Student: The target is dihydroneopterin aldolase from Gallionellaceae: MPHVQRHEGIKLFAIIGVYEWEREAVRPLVFDVQLASERPLDLDRVEVAGRLSDWLIPCRYRLLEAQAEYLAQCMFRHWACSRVVLGIEKPGALGELARVGIRIARTR

The starting nanobody is: EVQLVESGGGLVQPGRSLTLSCAASGFLVFTLSAGWYRQAPGKQRELVAAIYRDSTKYADSVKGRFTISRDNAKNSIYLQMNSLRPEDTALYYCAARFPGSREYYWGQGTQVTVSS

Where do they meet?

Tutor: The site spans a helical stretch of the target from R45 to I57, strand residues K11, L12, F13 and P28, and loop residues including V26. The binder's CDR1 rests against the helix and a strand, its CDR2 residue R53 forms a salt bridge with target D54, and its CDR3 meets target F13. Numbering is sequential along each chain, not by an antibody scheme. All structures and effects on binding here are computed, not measured.

Student: What does the binder replacement F30I do?

Tutor: It is predicted to stabilize the complex greatly, and becomes the reference, the best design so far, on which the next variant is built. In CDR1, phenylalanine lies against target V46 and G50, whereas isoleucine keeps only V46. Binder Y52 gains a hydrogen bond to target S53 and contact with I57, while binder R53 loses its hydrogen bond to the target's G50 backbone and nears the like-charged R51. The smaller side chain may let the binder settle differently along the helix.

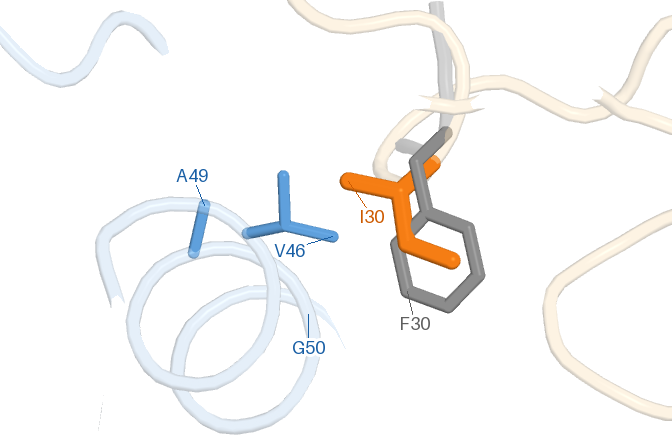
F30I beside target V46, A49 and G50, with the old side chain gray, the new one orange and target residues blue. These views use one predicted model apiece and draw its polar contacts as dashes; the text counts only contacts that most of the models share.

Student: And R53W, in CDR2?

Tutor: That is computed to be highly unfavorable. Arginine lies against target G50 and D54 and pairs with the aspartate's charge. With tryptophan, the binder cannot be placed reliably, perhaps because a bulky, neutral ring cannot supply the salt bridge.

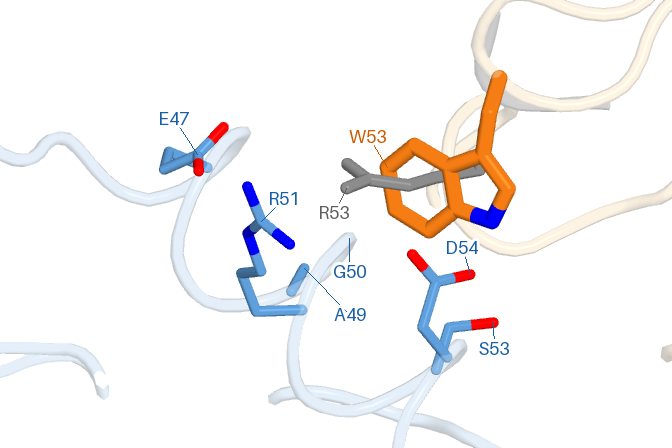
R53W laid onto the reference pose, near target G50, R51 and D54.

Student: What about Y52F next door?

Tutor: It is predicted to destabilize the complex strongly. Tyrosine hydrogen-bonds to target S53 and D54 and leans on I57, while phenylalanine only grazes I57. The hydroxyl probably both supplies polar contacts and holds the ring in place.

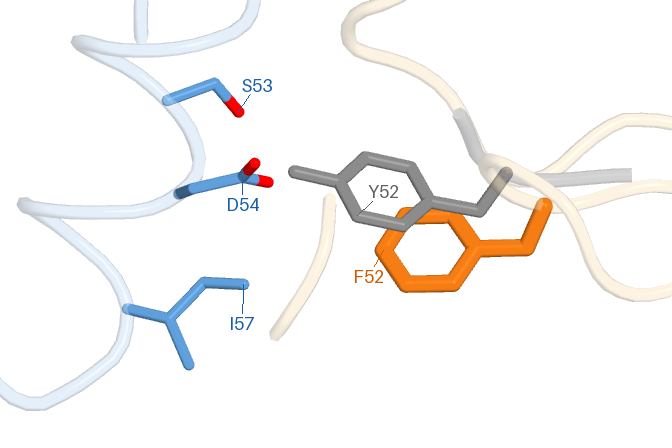
Y52F with target S53, D54 and I57.

Student: How does F98H fare in CDR3?

Tutor: It is computed to be favorable and joins the reference. Both rings sit against target F13, so the contacts do not explain the gain. Histidine keeps a flat ring while being smaller and more polar, which may suit this spot.

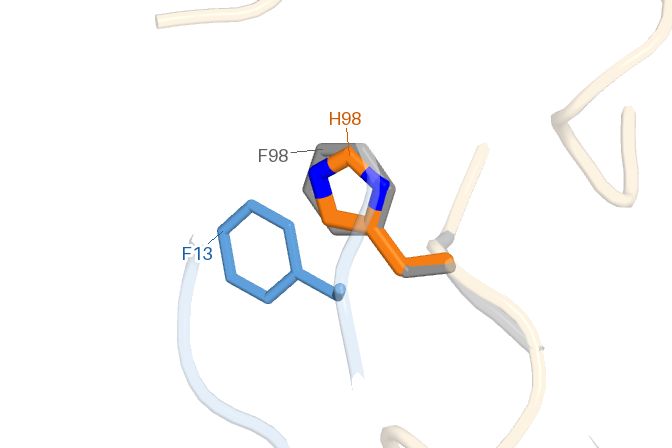
F98H beside target F13.

Student: What happens with S101T?

Tutor: The prediction is a large destabilization. Either side chain at this CDR3 position only brushes target V26, and binder I30 loses a contact with target G50 that it has in the current reference. Threonine's branching might alter the loop's shape, but the contacts hardly account for so large an effect.

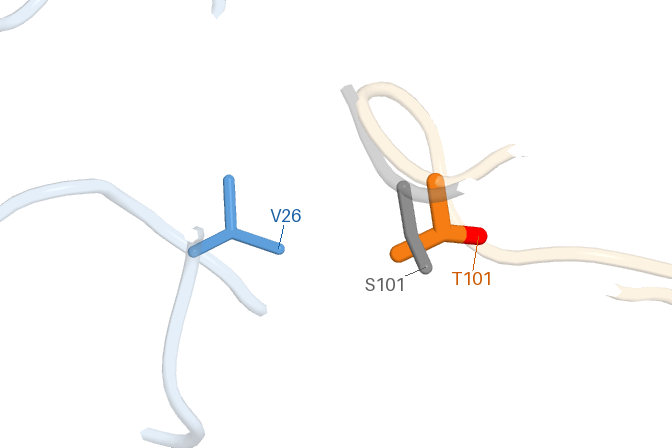
S101T near target V26.

Student: And F27Y together with G100L?

Tutor: The pair is predicted to stabilize the complex, and both are carried forward. In CDR1, tyrosine keeps phenylalanine's contacts with target K11 and F13 and adds L12. In CDR3, glycine scarcely reaches target V26, whereas leucine lies against both V26 and I57, plausibly covering a hydrophobic patch. Binder L32 and Y105 now meet target F13, and binder H98 reaches target V26. In exchange, binder I30 loses target G50, and binder Y52 loses its hydrogen bond to target S53 and its close contact with I57. Neither replacement can be credited alone.

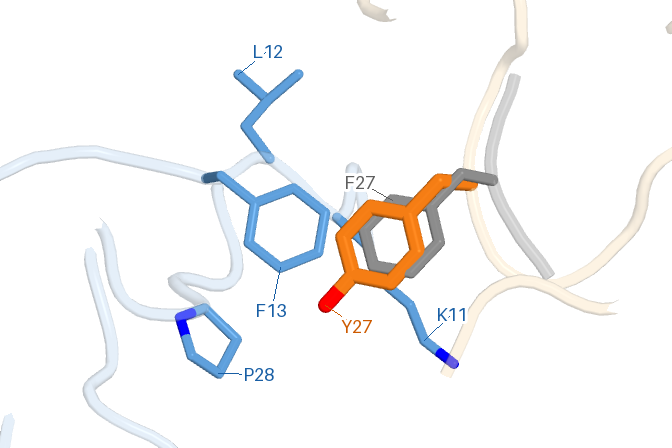
F27Y with target K11, L12, F13 and P28.

Student: What does H98L do to that reference?

Tutor: It is computed to be very unfavorable. Histidine touches target F13 and V26, but leucine keeps only F13. Binder Y27 also loses target L12, and binder L32 and Y105 lose target F13. Binder Y52 gains hydrogen bonds to target S53 and D54, which apparently do not compensate.

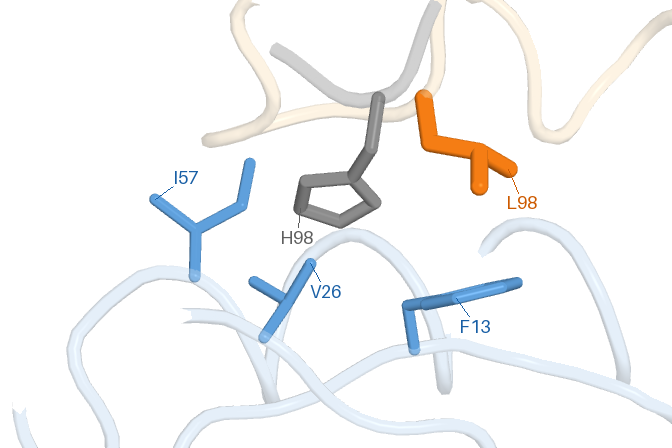
H98L with target F13, V26 and I57.

Student: And H98F, returning to the starting residue?

Tutor: This is predicted to destabilize the complex greatly. The same contacts disappear as with leucine, although binder Y52 again gains its hydrogen bonds and binder I30 recovers target G50. An aromatic ring alone therefore seems insufficient. Histidine's size and polarity may help its neighbors gather around target F13.

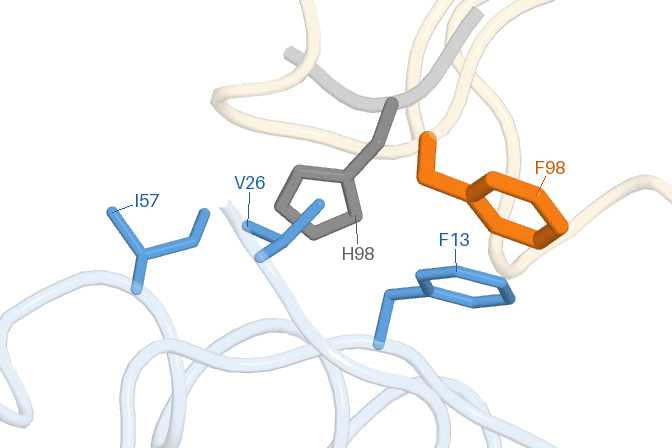
H98F with target F13, V26 and I57.

Student: How about L28Q in CDR1?

Tutor: It is computed to be unfavorable. Leucine lightly touches target R45, V46 and A49, while glutamine sits more firmly against A49 alone. A loose nonpolar cover may suit this part of the helix better than an amide.

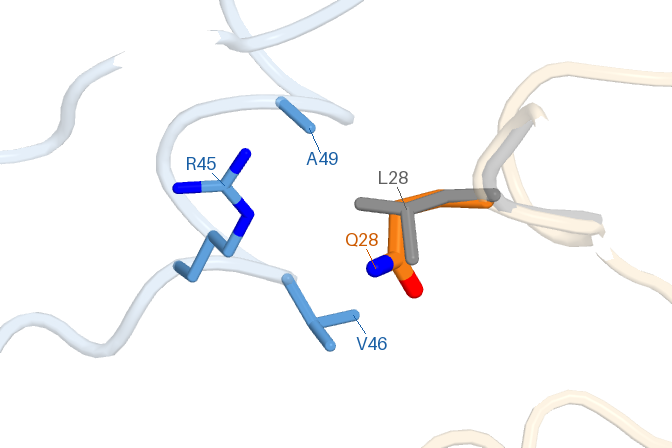
L28Q near target R45, V46 and A49.

Student: What of T31V combined with H98Y?

Tutor: Together they are predicted to be strongly destabilizing. In CDR1, valine keeps threonine's contacts with target L12, A49 and S53, but lacks its hydroxyl. Tyrosine keeps target F13 and loses V26. Binder Y27 and Y105 lose target L12 and F13 respectively, while CDR2 gains hydrogen bonds to target D54 and the G50 backbone. This resembles the other replacements of H98, but valine's share cannot be separated.

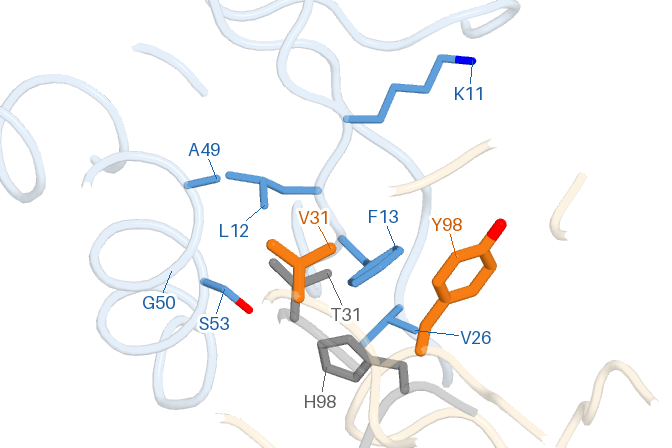
T31V and H98Y among target L12, F13, V26, A49 and S53.

Student: And R53H with L100Y?

Tutor: That variant is computed to be highly unfavorable. No dependable binding arrangement emerges, so there are no new contacts to read. Histidine, short and mostly neutral, probably cannot keep the salt bridge to target D54, and tyrosine may fit poorly where leucine meets target V26 and I57. Either could be responsible.

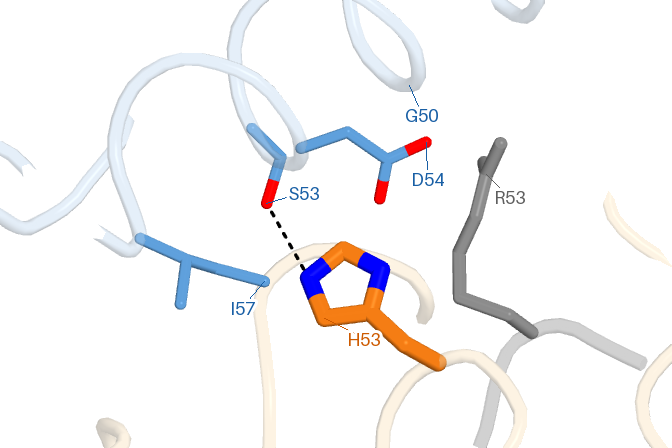
R53H with target G50, S53, D54 and I57.

Student: What does T31S do?

Tutor: It is predicted to destabilize the complex by a wide margin. Threonine nestles among target L12, A49 and S53, whereas serine only skims L12 and S53. Binder L32 and Y105 lose target F13, though binder Y27 gains target P28. Since serine retains the hydroxyl, threonine's methyl group probably matters for filling the space between strand and helix.

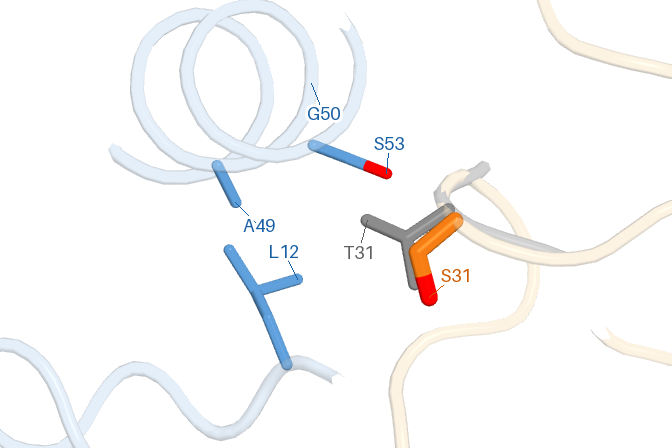
T31S with target L12, A49, G50 and S53.

Student: And Y52K?

Tutor: The computed effect is very unfavorable. In this reference, tyrosine makes only glancing contact with target D54 and I57, and lysine makes no lasting contact, even with the aspartate nearby. Such light contacts explain little, so the ring may also support the shape of CDR2.

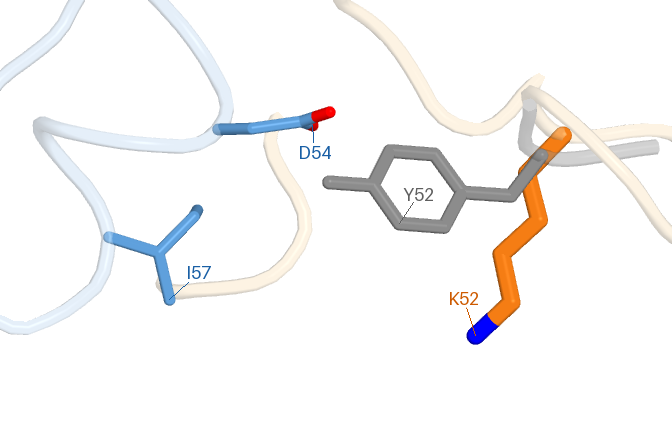
Y52K near target D54 and I57.

Student: How does R53N fare with Y105I?

Tutor: A large destabilization is predicted. The binder's position becomes uncertain. Asparagine lacks the reach and charge that arginine offers target D54, and isoleucine lacks the ring that this CDR3 tyrosine sets against target F13. Both losses are plausible causes.

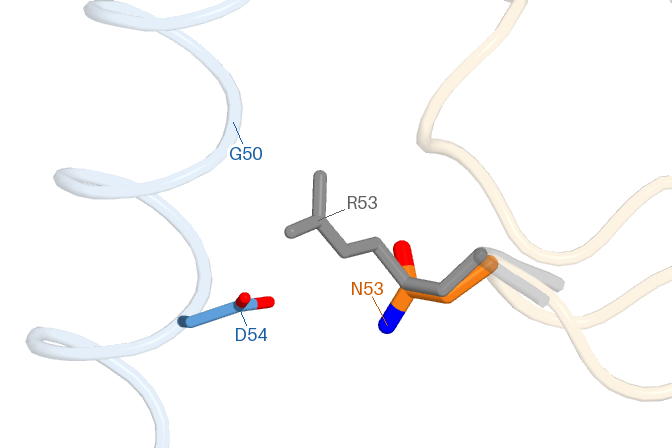
R53N laid onto the reference pose, beside target G50 and D54.

Student: What about L100W with Y105N?

Tutor: They are computed to be strongly unfavorable, with no trustworthy placement of the binder. Tryptophan may be too large for leucine's place against target V26 and I57, and asparagine offers target F13 little nonpolar surface. Their effects cannot be told apart.

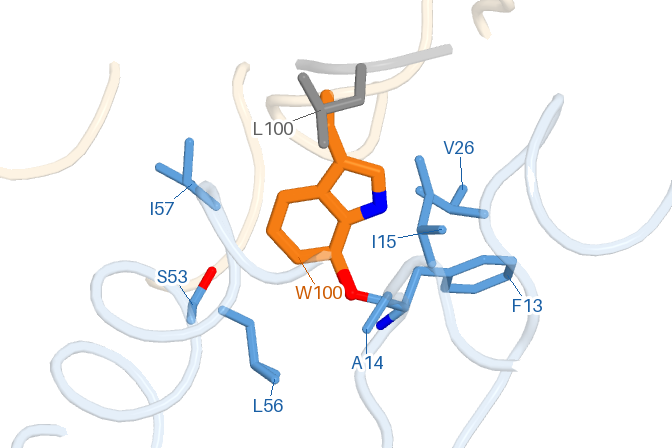
L100W among target F13, I15, V26, L56 and I57.

Student: And Y27K with Y52R?

Tutor: This pair is predicted to destabilize the complex severely, leaving its geometry unresolved. One tyrosine lies across target K11, L12 and F13, and the other brushes target D54 and I57. Both give way to flexible, positive side chains, and the lysine might be repelled by target K11, though neither replacement is isolated.

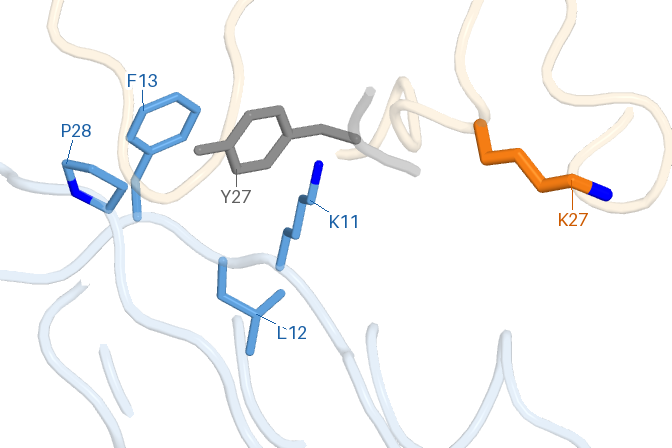
Y27K laid onto the reference pose, with target K11, L12, F13 and P28.

Student: Which design ranks highest overall?

Tutor: The one carrying F27Y, F30I, F98H and G100L. It is predicted to form a far more stable complex than the start, with a confidently modelled interface. Its sequence is: EVQLVESGGGLVQPGRSLTLSCAASGYLVITLSAGWYRQAPGKQRELVAAIYRDSTKYADSVKGRFTISRDNAKNSIYLQMNSLRPEDTALYYCAARHPLSREYYWGQGTQVTVSS

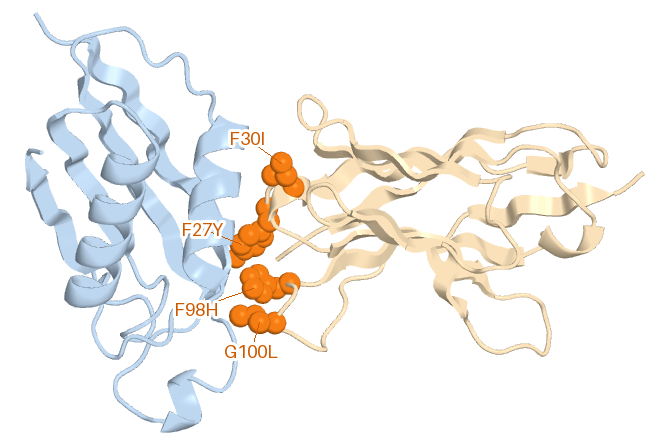
The whole final complex, with the target pale blue, the binder pale orange and side chains that differ from the start as orange spheres.

Student: So what does this target want from a binder?

Tutor: The predictions favor surrounding target F13 with binder Y27, L32, H98 and Y105, with histidine preferred to phenylalanine or leucine at 98. They favor medium-sized nonpolar side chains nearby: binder I30 alongside framework N72 on target V46, and binder L100, assessed together with Y27, on target V26 and I57. Binder P99 also covers that isoleucine. Along the helix, they favor threonine at binder position 31, tyrosine at 52, and arginine at 53 to pair with target D54.

They disfavor trimming binder T31 to serine, removing Y52's hydroxyl, and placing glutamine at 28 or threonine at 101. Every variant lacking R53 is computed to be much worse, as are those with a large ring at 100, though those rings come with another replacement. Extra hydrogen bonds from CDR2 do not appear to make up for looser packing around target F13.